A lone tryptophan, set on a strand near the N terminus, marked the site that a nanobody was designed to bind on Death on curing protein. Two helices alongside that strand supplied the rest of a largely hydrophobic surface.

Target sequence: MAYRVVWSPKAVEDVEAIAAYIARDSPSYAAAVVQRVIEITSKLSEEAKHGRLIPEIEESTIIEQFAYSYRLIYRIESDIVTVAALIHGKRLLYLTD

Starting nanobody (VHH): QVQLVETGGGLVQPGGSLRLSCTASGFTFGIYLDNWVRQAPGKGLEWLSSIYNLVDYATYADSVKGRFTISRDNAKNTLYLQMNSLQPDDTAVYFCARIDYYDVSNPTTYWGQGTQVTVSS

Predicted complex (target, then binder):
Amino acid sequence: MAYRVVWSPKAVEDVEAIAAYIARDSPSYAAAVVQRVIEITSKLSEEAKHGRLIPEIEESTIIEQFAYSYRLIYRIESDIVTVAALIHGKRLLYLTD
Amino acid sequence: QVQLVETGGGLVQPGGSLRLSCTASGFTFGIYLDNWVRQAPGKGLEWLSSIYNLVDYATYADSVKGRFTISRDNAKNTLYLQMNSLQPDDTAVYFCARIDYYDVSNPTTYWGQGTQVTVSS
Repeated sequence: MAYRVVWSPKAVEDVEAIAAYIARDSPSYAAAVVQRVIEITSKLSEEAKHGRLIPEIEESTIIEQFAYSYRLIYRIESDIVTVAALIHGKRLLYLTD
Repeated sequence: QVQLVETGGGLVQPGGSLRLSCTASGFTFGIYLDNWVRQAPGKGLEWLSSIYNLVDYATYADSVKGRFTISRDNAKNTLYLQMNSLQPDDTAVYFCARIDYYDVSNPTTYWGQGTQVTVSS
């Protein structure tokens, strides 16, 4: 069964912030990161379960894959995958809800 | 309702310049890839240039690299194409197109109505 993959507003804000940060030094690398994130998320409809459980929490529905050095965090619920956050690989995910 | 509207086309002599505009309305949050695409008479669609809404980095087709420049003004929700050194084979209808990646499994492409550019003596 294929998942429907959608973005949360927070994840879009994360991408915007990360892209802006990178673009100060390398606009081309910022674009590459955005493109890679889209490539990974476009494959989640069939490959969402290929990611890894995140080490910060014991939650089987929250999974990560890497886009370069960035952690792409998503949640699987029923037939929907929601992209939840994008953070640098050395940072920890803190849940606010 | 989302909408893209192109303006700025017209008649120009060989070697001349034009600046096209594409104004977007009705879009909310998201990751967009904005594109300029043209269709010459009797030909298929030709991709020209792209830029993401989040990154000030553009890509170009070889046929227009160095002559055309894509840019955007996010405050005005407007995409631009500066076209220099125009030649008769640049004559086409020019479209802006926005790929909306909100639903990444099925991204939606929105098209403007197009604006005519004619390069002739």

Every structure and every effect on binding was a computational prediction, not an experimental measurement. Residues were numbered sequentially along each chain, not by an antibody scheme.

In the starting model, the binder's CDR3 ran along the target strand. Its Y102 and V104 made backbone hydrogen bonds with target W7 and V5, and its D103 formed a salt bridge with target R4. In CDR1, F29 lay against target P9 and V12, and I31 against target W7 and V15, while CDR2 reached across both helices. Each mutant was made from, and compared with, the best design so far, called the template.

## Mutant 1: L54M/Y101L/S105I

The triple replacement L54M/Y101L/S105I ranked better and became the template. In CDR2, M54 kept the leucine's contacts with target V15 and E16. In CDR3, L101 lost a backbone hydrogen bond to target W7 and only grazed W7 and I38, while I105 traded the serine's hydrogen bond to the target V5 backbone for packing against V5 and S45. That added nonpolar contact may have helped, but this mutant could not separate the three effects.

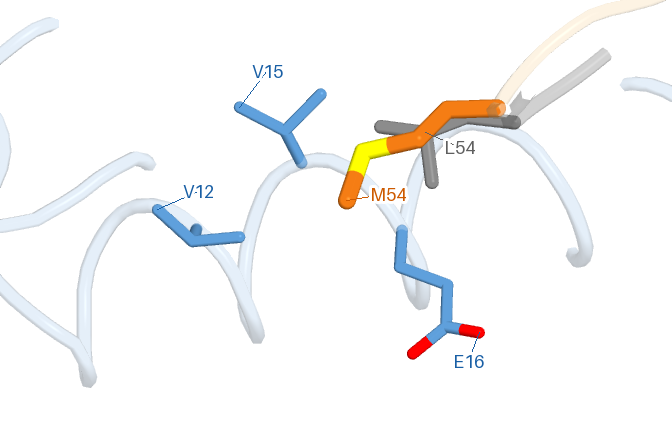
L54M beside target V12, V15 and E16, with the old side chain in gray, the new one in orange and target residues in blue. Throughout, dashed lines are the polar contacts of just the one model drawn; the description keeps to bonds found in a majority of the models.

## Mutant 2: Y57N

Y57N, in CDR2, was predicted to boost binding and was carried forward. In the template, the tyrosine had rested on target A31 and Q35 and hydrogen-bonded to Q35, whereas the asparagine hardly reached either. These lost contacts did not explain the gain, though they suggested that a large ring was unnecessary here.

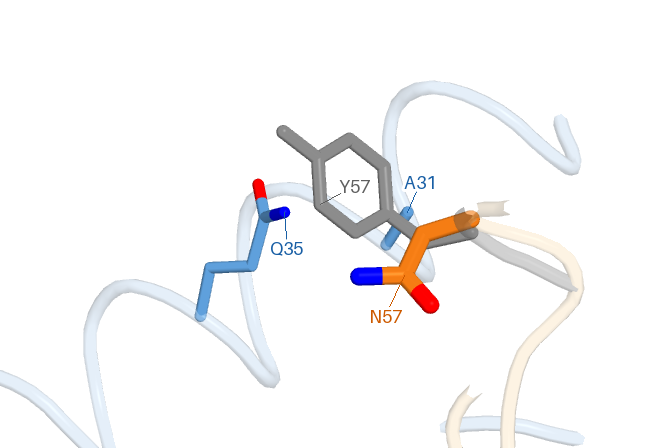
Y57N next to target A31 and Q35.

## Mutant 3: I31F

With I31F in CDR1, the ranking was essentially unchanged, so the template stayed. The phenylalanine still met target W7 and V12, but reached I38 in place of V15. Nearby, binder F29 shifted from target E13 and E16 toward W7. One set of contacts had apparently been exchanged for another of similar worth.

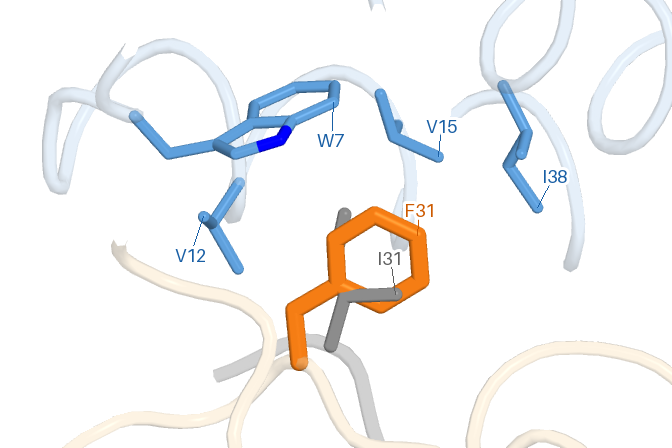
I31F among target W7, V12, V15 and I38.

## Mutant 4: M54F/V55I/Y102G

M54F/V55I/Y102G ranked far worse, and the mutant could not be placed reliably on the target. In the template, M54 had covered target V15 and E16, V55 had fitted against target A30, A31 and V34, and Y102 had lain along target V6 and W7. Crowding in CDR2 was one plausible cause. Another was the glycine, which removed an aromatic ring and could have loosened the strand-pairing backbone of CDR3.

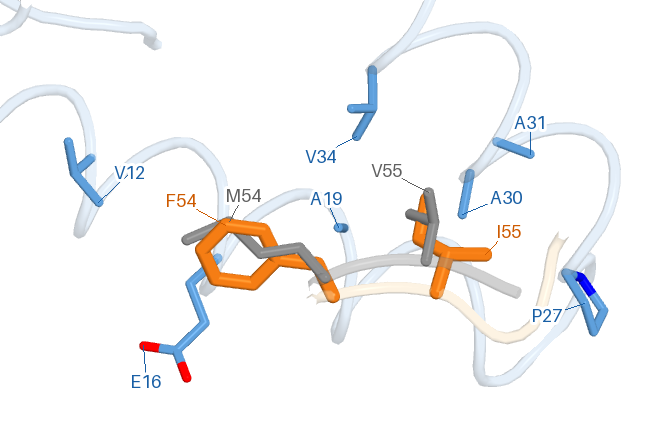
V55I and M54F laid onto the template's pose, with target V12, E16, A19, P27, A30, A31 and V34.

## Mutant 5: F29L/I31M/N57L

F29L/I31M/N57L left predicted binding about level and was not kept. L29 touched target V12, E13 and E16 as the phenylalanine had, M31 held target W7 and V15 but lost V12, and L57 settled against target Q35. These positions seemed to tolerate other hydrophobic side chains, although opposing effects could have cancelled.

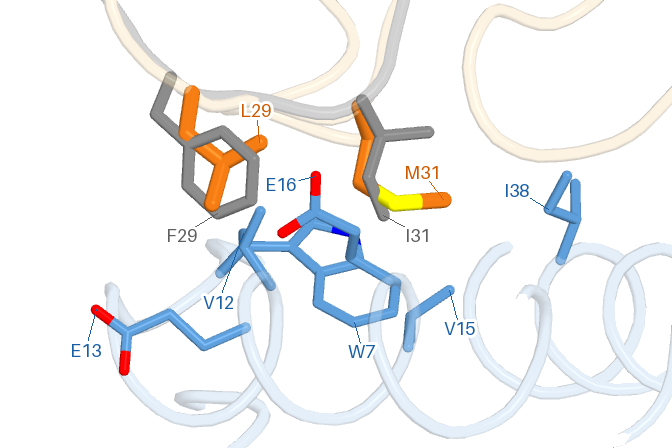
I31M and F29L with target W7, V12, E13, V15, E16 and I38.

## Mutant 6: D103Y

The CDR3 replacement D103Y was predicted to diminish binding sharply. The aspartate had paired its negative charge with target R4, and with tyrosine no dependable bound structure emerged. A bulky, neutral ring cannot form that salt bridge, which probably accounted for part of the loss.

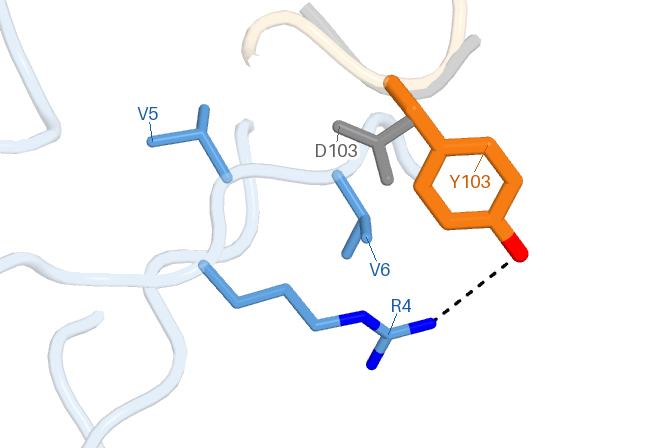
D103Y beside target R4, V5 and V6.

## Mutant 7: Y52L/V55I/I105S

Combining Y52L/V55I/I105S gave a much worse ranking. The template had placed Y52 on target I38, V55 on target A30, A31 and V34, and I105 on target V5, S42 and S45. The mutant's position was too uncertain to show new contacts. Packing may have suffered in both CDR2 and CDR3, and no single replacement could be blamed.

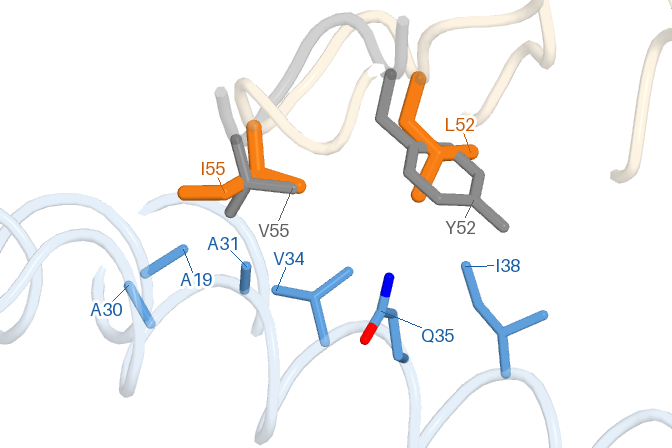
V55I and Y52L near target A19, A30, A31, V34, Q35 and I38.

## Mutant 8: D103E

D103E ranked far worse than the template. The glutamate still formed a salt bridge with target R4 and also lay against it, and binder N57 gained a hydrogen bond to target Q35, so the contacts offered no clear reason. Charge alone was evidently insufficient. Perhaps the extra methylene made the bridge harder to form while the neighboring backbone stayed paired with the strand.

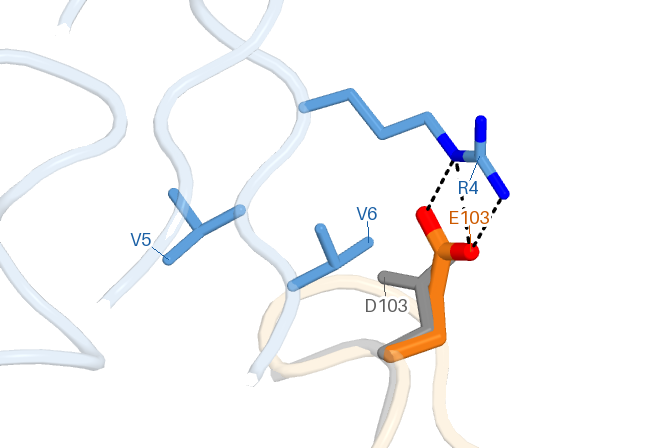
D103E with target R4, V5 and V6.

## Mutant 9: I105F

I105F, in CDR3, greatly diminished predicted binding. The isoleucine had sat between V5 on the target strand and S42 and S45 on the adjacent helix, but the phenylalanine mutant had no well-defined placement. A broad, rigid ring was probably too much for that space.

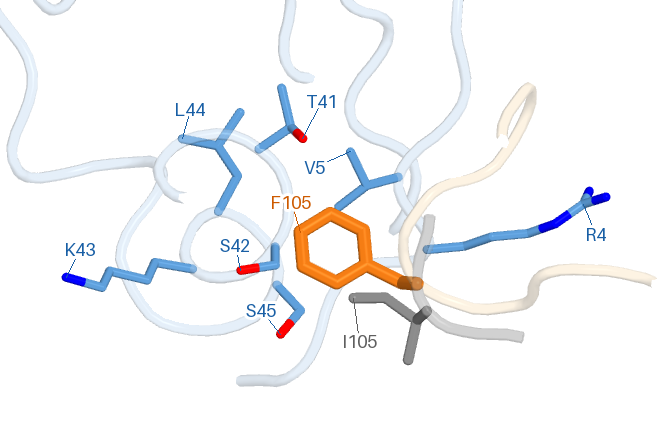
I105F overlaid on the template's pose, with target R4, V5 and T41 through S45.

## Mutant 10: M54F/I105G/T109D

The mutant M54F/I105G/T109D ranked much worse and yielded no trustworthy complex. Glycine removed the side chain that had met target V5, S42 and S45, and phenylalanine put a stiff ring where methionine had met target V15 and E16. Binder T109, in CDR3, had made no consistent target contact, so the other two replacements were the likelier causes, though none was isolated.

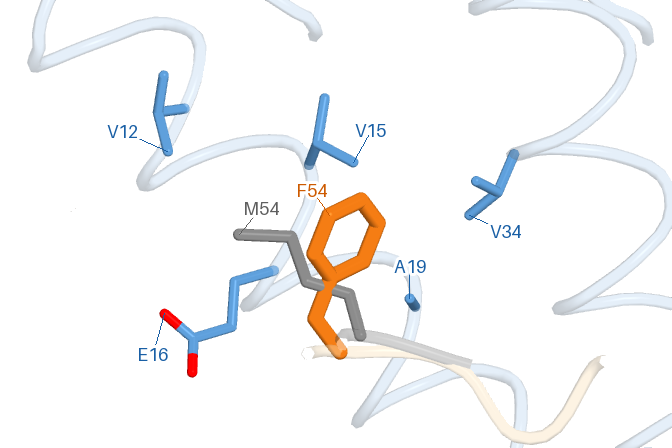
M54F near target V12, V15, E16, A19 and V34.

## Mutant 11: D103P

For D103P, the prediction was severely diminished binding, with no reliable bound arrangement. Proline gave up the salt bridge to target R4. Its ring also restricts the backbone, which may have disturbed the hydrogen bonds that flanking binder residues Y102 and V104 made to the target strand.

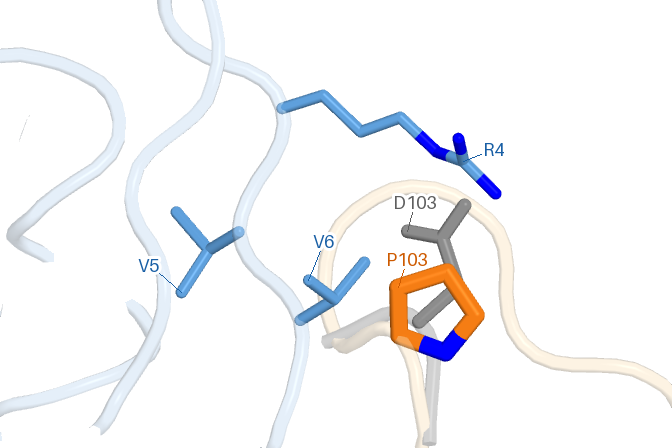
D103P superimposed on the template's pose, beside target R4, V5 and V6.

## Mutant 12: G30T

In CDR1, G30T ranked far worse. The glycine had only brushed target V12, while the threonine hydrogen-bonded to target E16. Its surroundings rearranged: binder F29 left target E13 and E16 for W7, binder I31 lost target V15, and binder L101 gained contacts with target W7 and I38. Glycine permits backbone angles that threonine resists, so a distorted loop may have cost more than the new bonds returned.

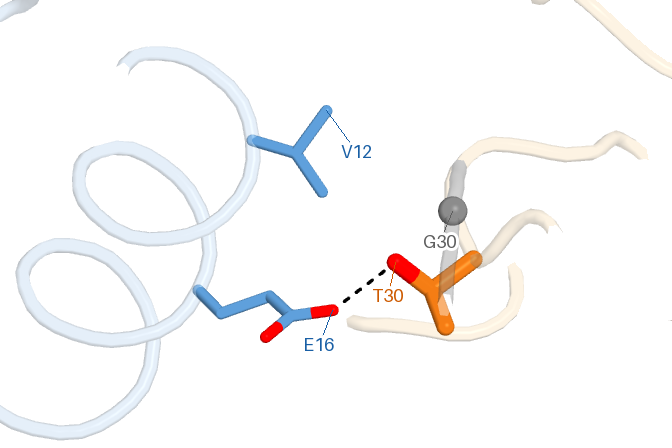
G30T next to target V12 and E16.

## Mutant 13: F29S

F29S was predicted to boost binding, and this mutant became the template. The CDR1 phenylalanine had covered target V12, E13 and E16, whereas serine only skimmed V12, and binder I31 lost its contact with target V15. The contacts alone did not account for the improvement. One possibility was that a small polar side chain left the two target glutamates better exposed to water.

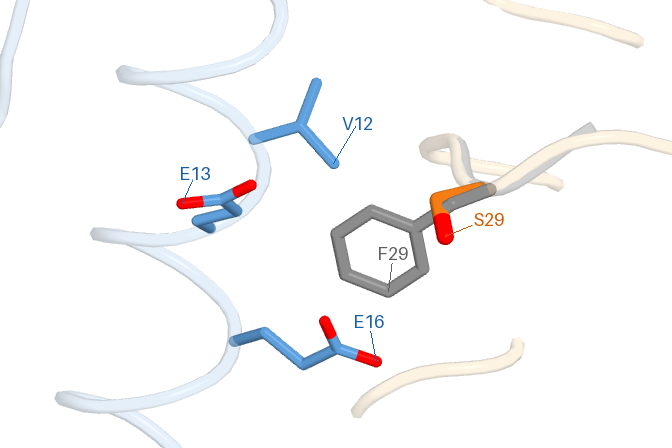
F29S facing target V12, E13 and E16.

## Mutant 14: I105S

Restoring the starting serine through I105S made the design rank much worse. The serine hydrogen-bonded to the backbone of target Y3 and V5 and touched R4, but the isoleucine's packing against target V5 and S45 was gone. Nonpolar bulk appeared to be worth more here than polar bonds, which must compete with water. This reversal also suggested that S105I had contributed to the gain in mutant 1.

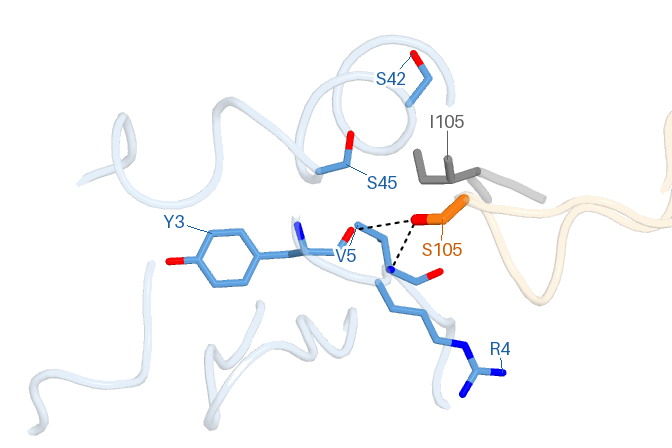
I105S among target Y3, R4, V5, S42 and S45.

## Mutant 15: Y52K/V104I/I105L

Together, Y52K/V104I/I105L were predicted to diminish binding greatly, and the binder's placement became uncertain. V104 had paired its backbone with target V5 and tucked its side chain against V5, T41 and S42, where isoleucine may have been too large. Leucine changed the branching at binder position 105, and lysine introduced a charge where Y52 had met hydrophobic target I38. Any of these could have contributed.

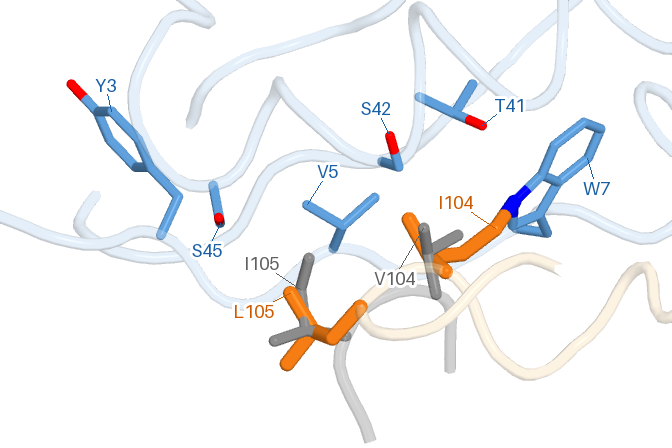
V104I and I105L with target Y3, V5, W7, T41, S42 and S45.

## Mutant 16: V55I

On its own, V55I ranked worse. Contact moved from target A30, A31 and V34 to A31, V34 and Q35, and binder I31 lost target V12. The added methyl group seemed to push this CDR2 residue off its seat over the two alanines. It may also have contributed to the larger losses in mutants 4 and 7.

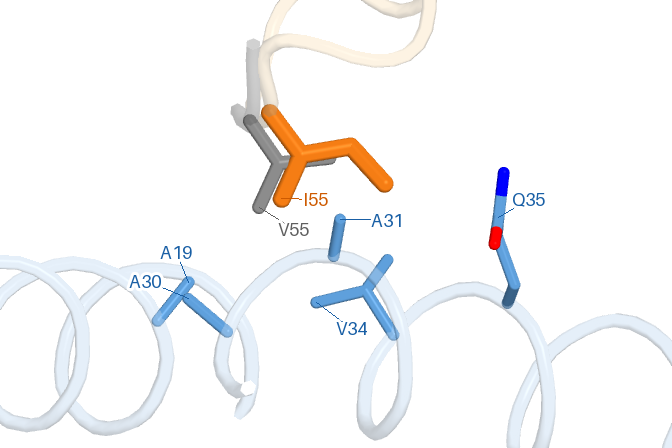
V55I against target A19, A30, A31, V34 and Q35.

## Mutant 17: Y52F

Y52F produced a far worse ranking. Both rings rested on target I38 and no other contact changed, so the contacts left the result unexplained. Since only the hydroxyl was removed, that group presumably mattered, perhaps by supporting the binder's own loop structure.

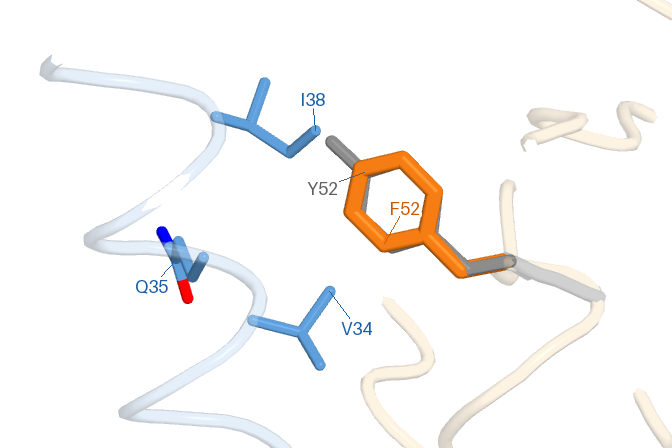
Y52F near target V34, Q35 and I38.

## Mutant 18: M54K

M54K was predicted to diminish binding steeply. The lysine kept the methionine's contacts with target V15 and E16 and added a salt bridge to E16, while binder I31 regained target V15. A likely reading was that drawing a charged group out of water beside a hydrophobic patch cost more than the salt bridge repaid.

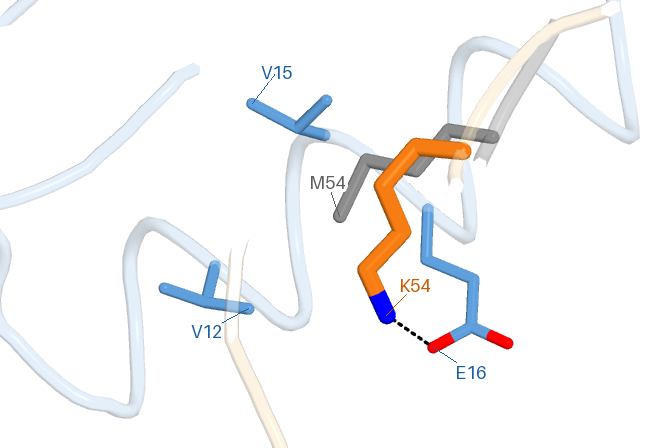
M54K beside target V12, V15 and E16.

## Mutant 19: S29G/G30P/V104L

S29G/G30P/V104L ranked far worse, with no credible model of the complex. Binder S29 and G30 had made only glancing contact with target V12, but a glycine followed by proline could have reshaped CDR1. Leucine might equally have overfilled the place that V104 occupied against target V5, T41 and S42. The effects could not be separated.

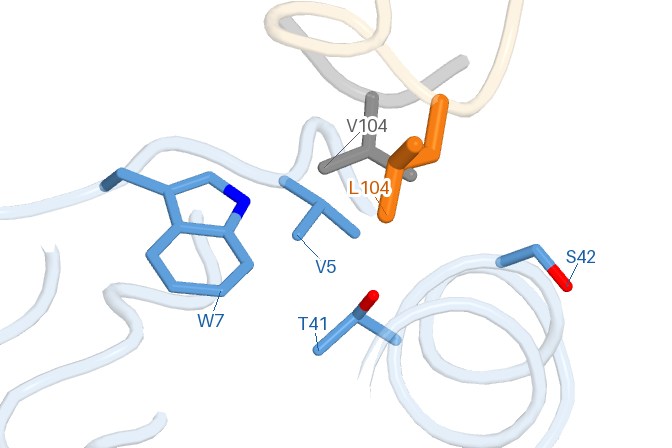
V104L with target V5, W7, T41 and S42.

## The overall best design

The best design was mutant 13, which carried F29S/L54M/Y57N/Y101L/S105I. It ranked far better than the starting nanobody, and its interface was predicted with confidence.

Final sequence: QVQLVETGGGLVQPGGSLRLSCTASGFTSGIYLDNWVRQAPGKGLEWLSSIYNMVDNATYADSVKGRFTISRDNAKNTLYLQMNSLQPDDTAVYFCARIDLYDVINPTTYWGQGTQVTVSS

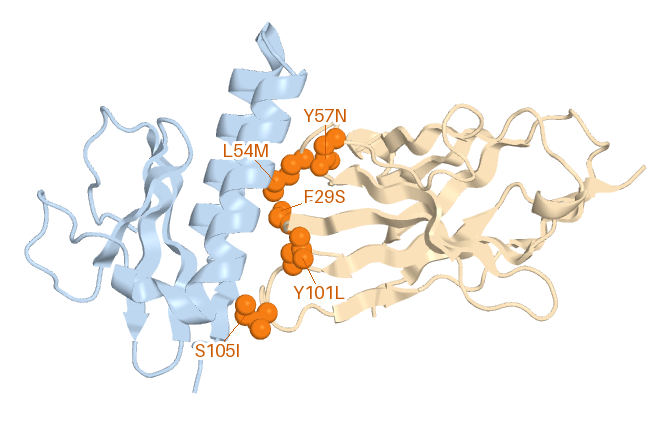
The final complex, with the target in pale blue, the binder in pale orange and the side chains that differ from the start as orange spheres.

## What the target wanted from a binder

The predictions favored a CDR3 that paired with the target strand through the backbones of Y102 and V104. The tyrosine lay over target V6 and W7, and the compact valine against target V5, T41 and S42, though both were changed only in combination. Binder position 103 called specifically for aspartate opposite target R4. Position 105 did best with isoleucine against target V5 and S45, where serine seemed too small and polar and phenylalanine too bulky.

On the helices, the models preferred tyrosine with its hydroxyl at binder position 52, over target I38; uncharged methionine at 54, over target V15 and E16; and valine rather than isoleucine at 55, over target A30, A31 and V34. Binder position 31, beside target W7, accepted several hydrophobic side chains. At binder positions 29 and 57, small polar residues outranked the original aromatics, and position 30 was best left as glycine.

The predictions argued against adding bulk at closely fitted positions, and against giving up hydrophobic packing or loop freedom for an extra hydrogen bond or salt bridge. They also warned against assuming that a conservative replacement was safe, since D103E, Y52F and V55I each diminished predicted binding.